The target is a four helix bundle protein from the Terrabacteria group.

Target sequence: MSDFRKLEVWQLARRLVADLYVITEGWPRSERYGLASQIQRAGVSIAANVAEGSGRKADGDFRRFVDFALGSASEVECLLILAGDLNLSHTAELETGIEDVRRVRRMLIGLRRSL

Starting minibinder sequence: MSEISKKALEKIKKALEKAESPEEKFSAEKALEFLEEFDKEEKGEITAKEFAKFAKNQLKDYDEFYKKR

The predicted pose of the binder on its target:
């Protein structure tokens, strides 16, 4: 049961990290140092926290890491919206990334409620 | 692997070959390492705990490379 829920969120987080790199890869070099790196790091943080929490036996510990992952997901969404405001990517690519992170957030909220 | 993951892997490999700055090289290397380690966990070659340790080290690498002001 726990592996099933971890697996779904896990696969979405993997897809998100890959999508975030692809989205930011074509940005101007000036943004790769700043905004792009922040988005990439936040994406990795989601996966890191999900993996860390899934190794915890106590639900309270797992919930804490899920909350950290939710924070990182909110950061990714906010930074992707900012990237759209700055015209850094084609709208369709940004919408894909925002949709991916919103799905990850929805799965994390569901997981948190079950803990 | 999904079609999106395969396309991303190819883009990252090409970006690493063309990297002209330390930032470009760092970003491409970290993305490639992430996808490769994730694939190992998916195949059962490493555990989720081992992946979590790997991912924490990547976060530390980002923090150290870009240094906070």
């Amino acid at each position: 049961m726990s592996d099933f829920r971890k697996l779904e969120v896990w696969q979405l987080a993997r897809r998100l990290v890959a999508d975030l790199y692809v989205i930011t890869e074509g940005w101007p070099r000036s943004e790769r140092y700043g905004l792009a790196s922040q988005i990439q790091r936040a994406g990795v943080s989601i996966a890191a926290n999900v993996a860390e929490g899934s190794g915890r036996k106590a639900d309270g510990d797992f919930r804490r890491f899920v909350d950290f992952a939710l924070g990182s997901a909110s950061e990714v969404e906010c930074l992707l919206i900012l990237a759209g405001d700055l015209n850094l990517s084609h709208t369709a690519e940004l919408e894909t990334g925002i949709e991916d992170v919103r799905r990850v957030r929805r799965m994390l909220i569901g997981l948190r409620r079950s803990l | 692997m999904s079609e999106i993951s395969k396309k991303a892997l190819e883009k990252i490999k090409k970006a690493l070959e063309k990297a002209e700055s330390p930032e470009e090289k760092f970003s491409a290397e970290k993305a490639l390492e992430f996808l490769e380690e994730f694939d190992k966990e998916e195949k059962g070659e490493i555990t989720a705990k081992e992946f979590a340790k790997f991912a924490k080290n990547q976060l530390k690498d980002y923090d150290e490379f870009y240094k906070k002001r």

Nothing here is measured in the laboratory: the structures and all effects on binding are computed predictions.

## Step 1: Positions 20, 24 and 38

On this prediction, Glu20Asp/Glu24Leu/Phe38Glu would make binding weaker. In the starting binder, Glu20 lies in a loop with no steady target partner. On helix 2, Glu24 forms a salt bridge with target Arg29, and Phe38 rests against target Trp10 and Arg14.

The variant cannot be placed reliably, so its contacts are unknown. Losing a charge pair could hurt, as could swapping an aromatic ring for a carboxylate, but simultaneous replacements cannot be judged separately. The starting design stays.

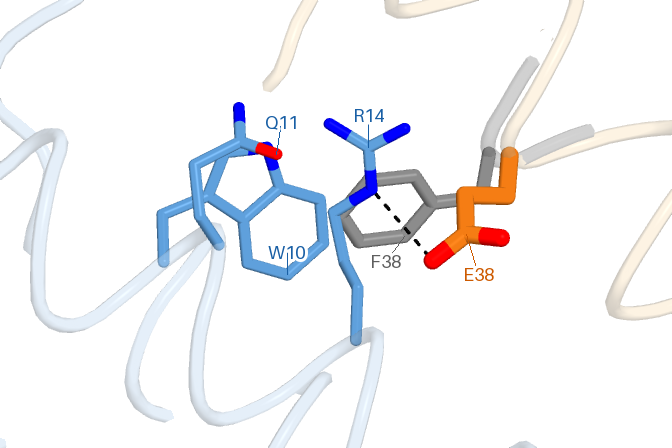
Phe38Glu is shown with the old side chain in gray, the new one in orange, and target Trp10, Gln11 and Arg14 in blue. In every panel, a dashed line is a polar contact in that particular model; the discussion ignores those that don't recur across predictions.

## Step 2: Position 59

In silico, the Leu59Asp variant's affinity falls far below that of the best design so far. Leu59, on binder helix 3, nestles against target Arg41, Val44 and Ser45, whereas the variant has no dependable binding pose.

Aspartate might look like a good partner for that arginine. However, it is short and costly to strip of water, so it probably cannot stand in for a hydrocarbon covering the valine. Leucine is retained.

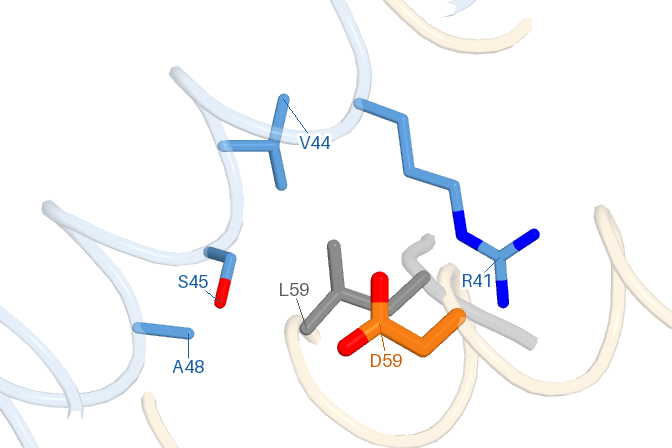
Leu59Asp is shown beside target Arg41, Val44, Ser45 and Ala48.

## Step 3: Position 38

When Phe38Leu is applied, predicted binding should stay about the same. Leucine touches target Trp10 and Arg14 from helix 2, just as phenylalanine does. Elsewhere, target Tyr21 gains packing from binder Phe34 and a hydrogen bond from binder Tyr62, without a net benefit.

The aromatic ring thus appears dispensable here, provided a suitable nonpolar group takes its place. The replacement is not carried forward.

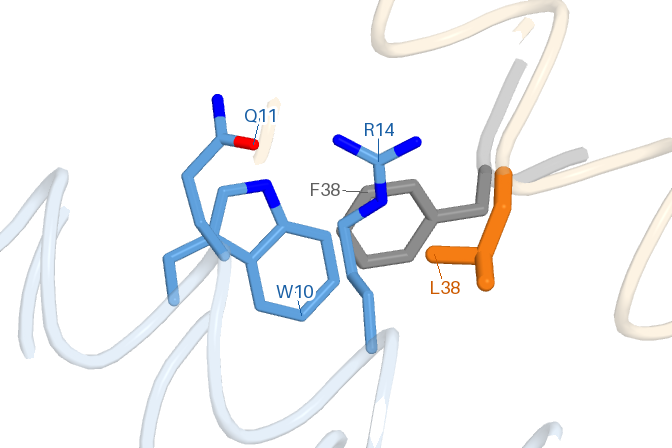
Phe38Leu appears with target Trp10, Gln11 and Arg14.

## Step 4: Positions 27 and 38

Ser27Thr/Phe38Tyr would, on this prediction, weaken binding. Both sites are on binder helix 2, where Ser27 hydrogen-bonds to target Gln40 and Phe38 meets target Trp10 and Arg14.

Each replacement is small, adding a methyl and a hydroxyl respectively, yet no trustworthy complex emerges. The methyl might crowd the hydrogen bond, or the hydroxyl might lack a partner. Neither replacement is kept.

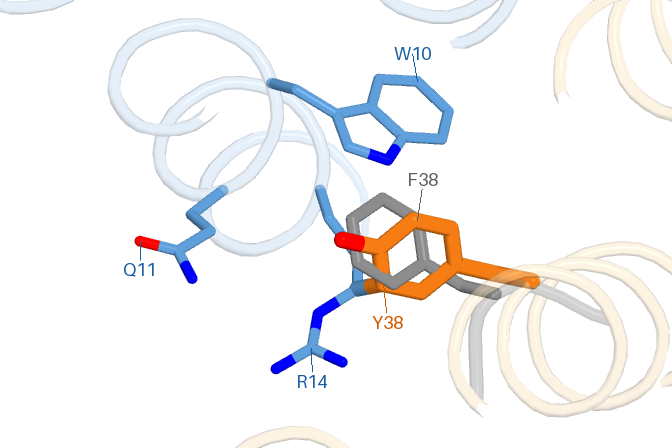
Phe38Tyr is drawn near target Trp10, Gln11 and Arg14.

## Step 5: Positions 38 and 62

The Phe38Ile/Tyr62Asn variant's computed affinity declines relative to the best design so far. Besides altering the side chain facing target Trp10 and Arg14, it removes Tyr62 from binder helix 3. That tyrosine hydrogen-bonds to target Gln40 and lies against both Gln40 and Arg41.

Asparagine has much less reach, and isoleucine branches close to the backbone. Either could spoil the fit, but the variant's position is too uncertain to tell. The starting design stands.

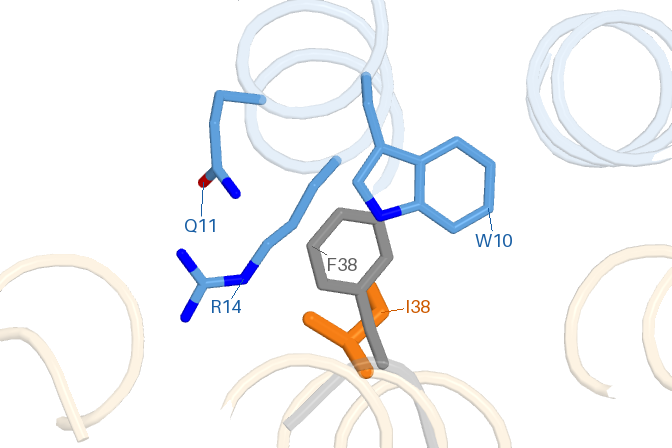
Phe38Ile is shown near target Trp10, Gln11 and Arg14, with the variant laid onto the earlier design's pose.

## Step 6: Position 41

With Glu41Ser applied, binding to the target is expected to strengthen. Glu41, on binder helix 2, forms a salt bridge with target Lys6 and both touches and hydrogen-bonds to target Trp10. Serine only grazes that tryptophan, and binder Leu35 also loses contact with target Ala18.

These losses do not explain the gain. Possibly, holding a flexible, charged glutamate at the interface costs more than its interactions repay. Glu41Ser is carried forward.

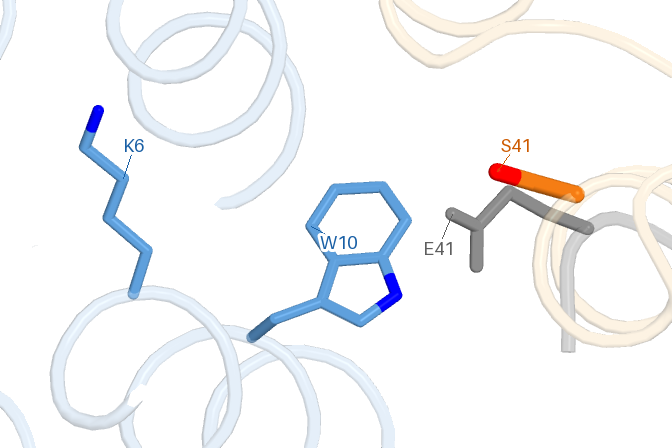
Glu41Ser is shown with target Lys6 and Trp10.

## Step 7: Position 31

On this prediction, Ala31Gly would make binding stronger. The alanine methyl on binder helix 2 presses against target Tyr21, which glycine hardly reaches. That tyrosine now receives packing from binder Lys30 and a hydrogen bond from binder Tyr62, while binder Leu35 shifts from target Arg14 back to Ala18.

Glycine usually destabilizes a helix, but here the vacated space may let its neighbors settle around the target's ring. Gly31 joins Ser41 in the best design so far.

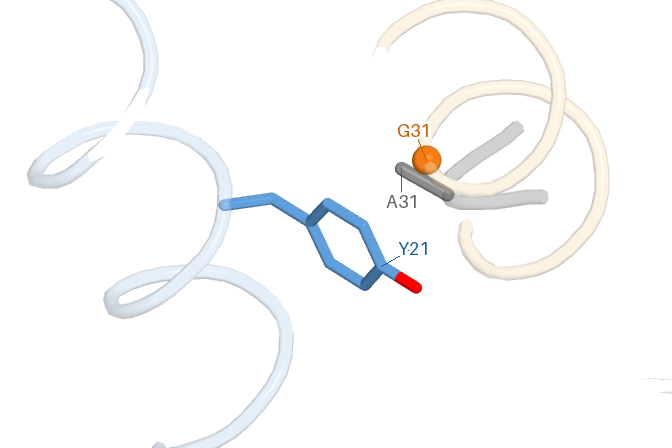
Ala31Gly is shown opposite target Tyr21.

## Step 8: Positions 24 and 59

In silico, the Glu24Arg/Leu59Glu variant's affinity declines sharply. Binder Glu24, now paired with target Arg32, becomes an arginine that engages the carboxylate and backbone of target Glu25. On helix 3, Glu59 forms a salt bridge with target Arg41 but gives up leucine's contacts with Val44 and Ser45.

Binder Ala48 picks up target Phe4 and Ala51, while binder Ala52 loses target Ala51 and binder Lys56 loses target Glu52. Given step 2, lost nonpolar packing at position 59 is a plausible cause, despite the new charge pairs. Both replacements are dropped.

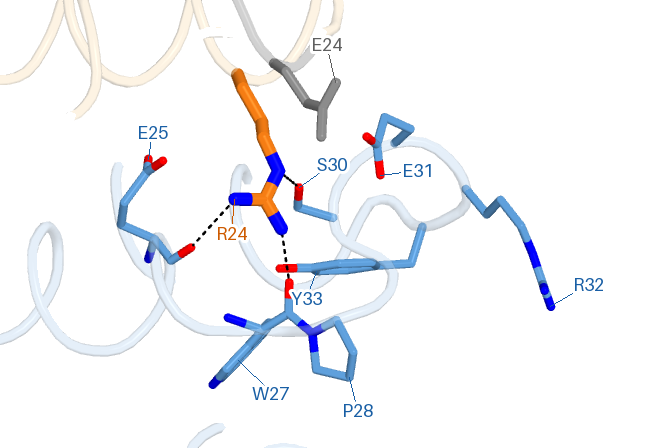
Glu24Arg is drawn among target residues including Glu25, Arg32 and Tyr33.

## Step 9: Positions 31, 51 and 66

When Gly31Asp/Phe51Trp/Tyr66Asn is applied, modelled binding should weaken greatly. Beforehand, binder Gly31 just brushes target Tyr21, while on helix 3 Phe51 contacts target Trp10 and Tyr66 contacts target Ser37.

No reliable arrangement is found for the variant. Aspartate adds charge where removing a methyl seems to help, tryptophan needs more room, and asparagine offers less surface. Any of these could contribute, and none is kept.

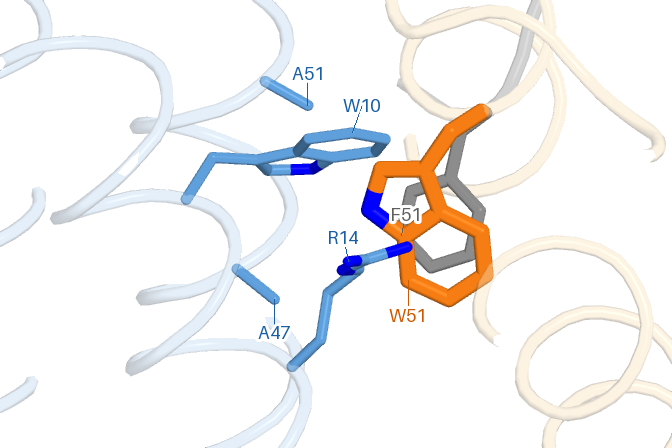
Phe51Trp appears with target Trp10, Arg14, Ala47 and Ala51.

## Step 10: Position 52

Ala52Lys would make binding weaker, according to the prediction. Ala52, on binder helix 3, sits against target Ala51 and Glu52. Lysine preserves those contacts and adds a salt bridge to the glutamate.

Farther away, binder Phe34 trades target Ala47 for Ala18, and binder Ile12 and Glu24 gain contacts with target Glu25 and Arg29 respectively. Such distant changes suggest that the long side chain nudges the whole binder into a poorer fit. Alanine stays.

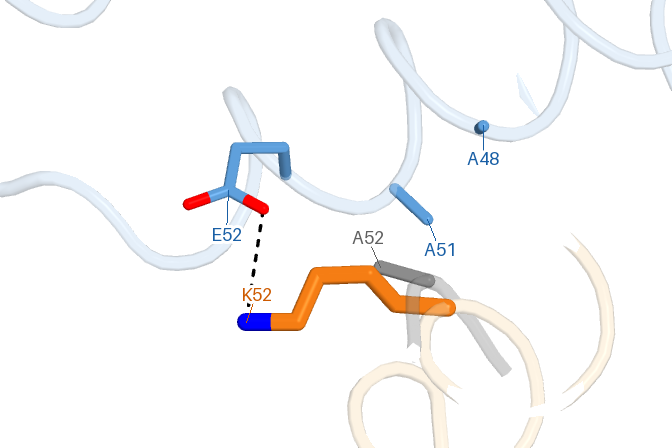
Ala52Lys is shown beside target Ala48, Ala51 and Glu52.

## Step 11: Positions 12, 24 and 30

The Ile12Val/Glu24Asp/Lys30Gln variant's computed affinity drops far below that of the best design so far. On binder helix 1, position 12 only skims target Tyr21 with either side chain. On helix 2, Asp24 keeps the salt bridge to target Arg32 but loses glutamate's packing, and Gln30 largely gives up lysine's contact with target Tyr21.

Shorter side chains may loosen the fit, although these modest changes do not fully explain so large a decline. The variant is set aside.

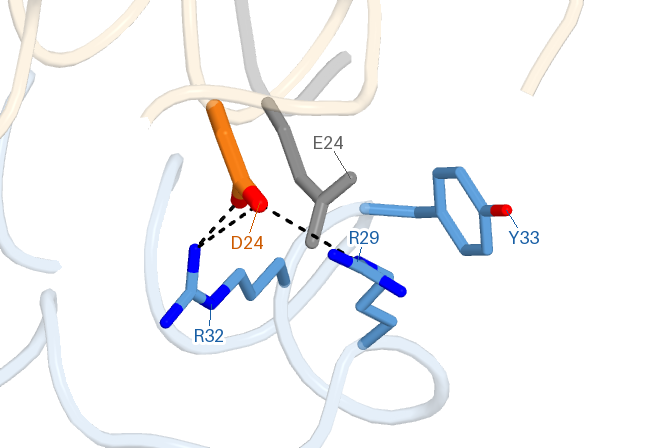
Glu24Asp is drawn with target Arg29, Arg32 and Tyr33.

## Step 12: Positions 11, 38 and 63

With Lys11Phe/Phe38Tyr/Asp63Leu applied, the hold on the target is expected to weaken severely. In the best design so far, Lys11 on helix 1 scarcely reaches target Val22, Phe38 leans on target Arg14, and Asp63 on helix 3 pairs with target Arg41.

The variant yields no credible pose. Leucine cannot supply the lost salt bridge, and Phe38Tyr also features in the decline at step 4, but neither is tested alone. Nothing is carried forward.

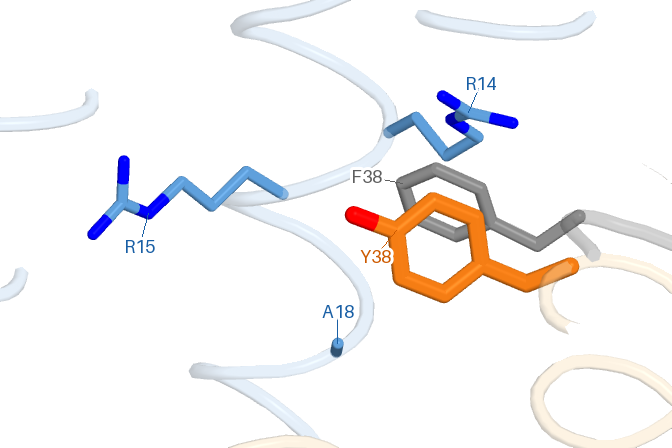
Phe38Tyr appears beside target Arg14, Arg15 and Ala18.

## Step 13: Position 62

On this prediction, Tyr62Asp would make binding much weaker. From binder helix 3, Tyr62 now hydrogen-bonds to target Tyr21 and Gln40 and packs against Ser37, Gln40 and Arg41. With aspartate, the binder cannot be positioned with confidence.

This single replacement isolates the site, as step 5 does not. Tyrosine probably suits it by combining a broad ring with a far-reaching hydroxyl, and a short carboxylate offers neither. Tyr62 remains.

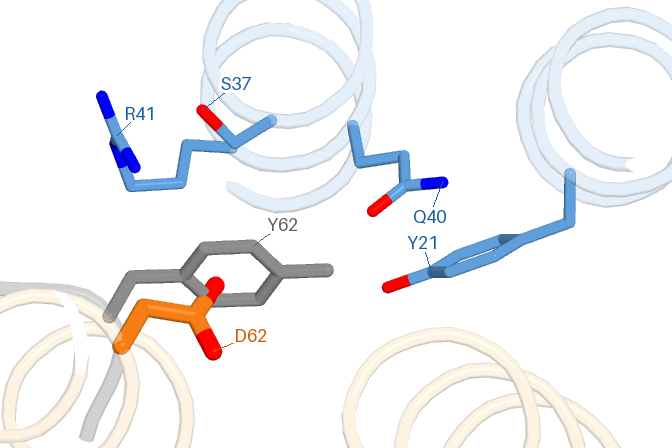
Tyr62Asp is shown with target Tyr21, Ser37, Gln40 and Arg41.

## Step 14: Position 55

In silico, the Ala55Leu variant's affinity declines relative to the best design so far. Ala55, on binder helix 3, touches target Ala48, and leucine additionally reaches target Trp10, Val44 and Ala47. However, binder Phe34 moves from target Ala47 to Ala18, and binder Ala52 loses target Ala51 and Glu52.

Leucine may act as a wedge between closely spaced helices, gaining contacts at its neighbors' expense. Alanine is retained.

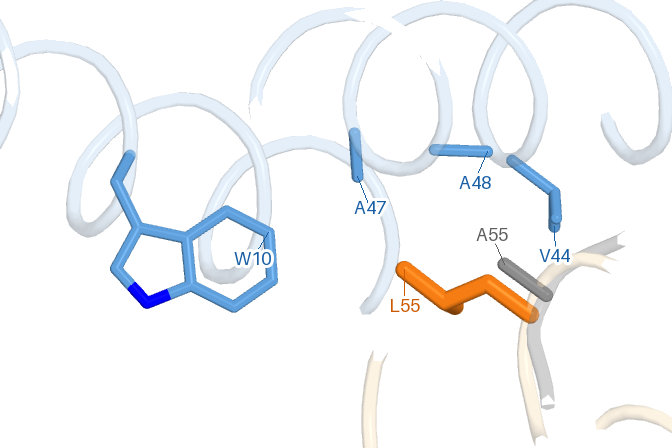
Ala55Leu is drawn against target Trp10, Val44, Ala47 and Ala48.

## Step 15: Position 51

When Phe51Lys is applied, predicted binding should weaken greatly. Phe51, on binder helix 3, lies against target Trp10, while the lysine variant has no well-defined placement.

A rigid, nonpolar ring is a natural partner for tryptophan. Lysine can also interact with aromatic faces, but here its flexibility and need for water probably outweigh that possibility. Phenylalanine stays.

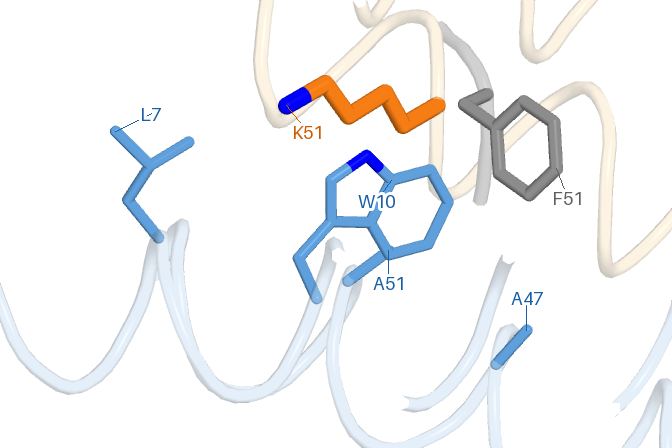
Phe51Lys appears with target Leu7, Trp10, Ala47 and Ala51.

## Step 16: Positions 34 and 59

Phe34Tyr/Leu59Met would, on this prediction, strengthen binding. On binder helix 2, Tyr34 keeps phenylalanine's contacts with target Val17 and Tyr21, exchanges Ala47 for Ala18, and hydrogen-bonds to the backbone of target Arg14. Binder Met59 covers target Arg41, Val44 and Ser45 as leucine does.

Among other shifts, binder Glu42 pairs with target Arg15, and binder Gln58 hydrogen-bonds to target Tyr21. The new hydroxyl plausibly adds an anchor while methionine preserves nonpolar packing, but their contributions cannot be separated. Both are carried forward.

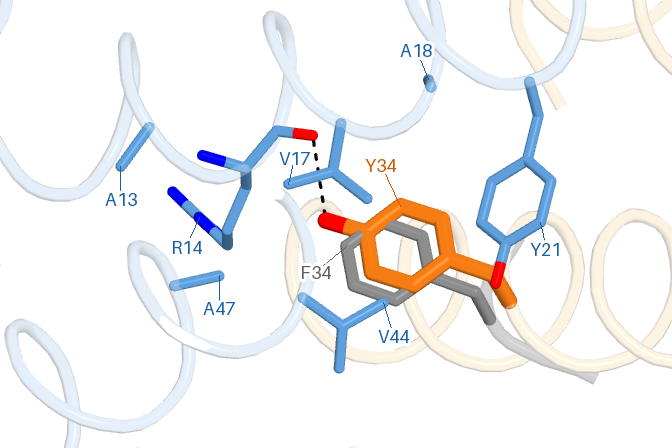
Phe34Tyr is shown among target residues including Arg14, Val17, Ala18 and Tyr21.

## Step 17: Positions 34, 48 and 51

The Tyr34Gln/Ala48Phe/Phe51Val variant's computed affinity falls steeply from that of the best design so far. It removes the binder's Tyr34 ring from target Val17, Ala18 and Tyr21, and reshapes Ala48 and Phe51 on helix 3, which both touch target Trp10.

Without a dependable pose, the cause is uncertain. A new ring at position 48 may simply be unable to make up for those removed, or may itself clash. The variant is discarded.

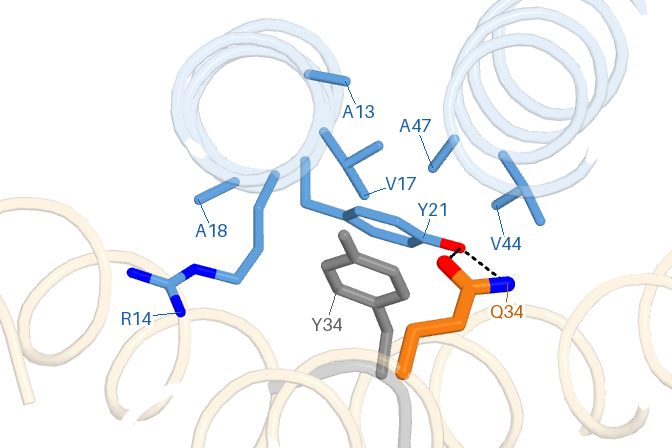
Tyr34Gln is drawn with target residues including Arg14, Val17, Ala18 and Tyr21.

## Step 18: Positions 11, 38 and 58

With Lys11Arg/Phe38Leu/Gln58Leu applied, binding is expected to strengthen. On binder helix 1, Arg11 keeps lysine's contact with target Val22 and adds salt bridges to target Glu25 and Glu93. Binder Leu38 retains target Arg14 and Arg15 but not Ala18. On helix 3, Leu58 trades glutamine's hydrogen bond to target Tyr21 for packing against target Val44. Binder Ser27 and Phe51 lose contacts with target Glu25 and Arg14 respectively.

Phe38Leu alone is about neutral in step 3, which hints that the new charge pairs or nonpolar contact matter more, although the background has since changed. All three replacements are kept.

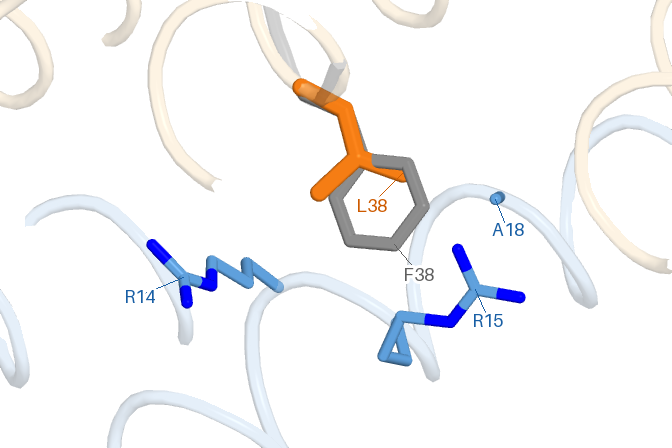
Phe38Leu is shown beside target Arg14, Arg15 and Ala18.

## The final design

The best design overall is Lys11Arg/Ala31Gly/Phe34Tyr/Phe38Leu/Glu41Ser/Gln58Leu/Leu59Met. It is predicted to bind far better than the starting design, with a confidently modelled interface.

Final sequence: MSEISKKALERIKKALEKAESPEEKFSAEKGLEYLEELDKSEKGEITAKEFAKFAKNLMKDYDEFYKKR

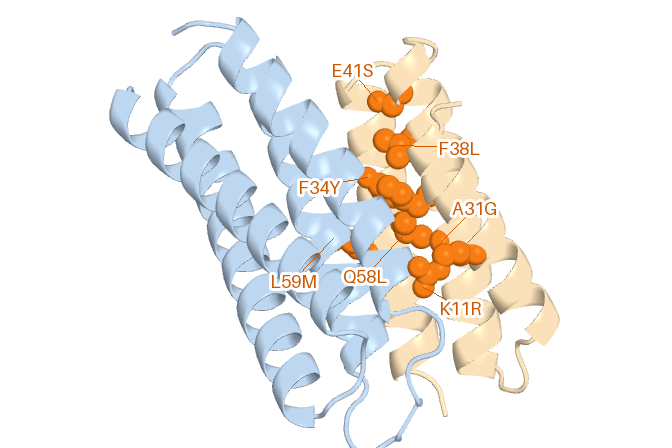
The whole final complex is shown with the target in pale blue, the binder in pale orange, and side chains that differ from the start as orange spheres.

## What this target wants

The predictions favor a largely nonpolar face on binder helices 2 and 3. Its best-supported features are phenylalanine at 51 against target Trp10, leucine or methionine at 59 over target Val44, and tyrosine at 62 linking target Tyr21 and Gln40. Tyrosine at 34 and leucine at 58 are favored in combination with other replacements, and position 38 accepts phenylalanine or leucine.

Small side chains are preferred nearby: glycine at 31, serine at 41, and alanine at 52 and 55. Complementary charges surround this face, with binder Arg11 meeting target Glu25 and Glu93, and binder Glu42, Lys56 and Asp63 meeting target Arg15, Glu52 and Arg41 respectively, though none of these pairings is tested alone.

The predictions argue against charged residues at binder positions 51, 59 and 62, against bulk at 52 and 55, and against gaining a salt bridge at the expense of close packing.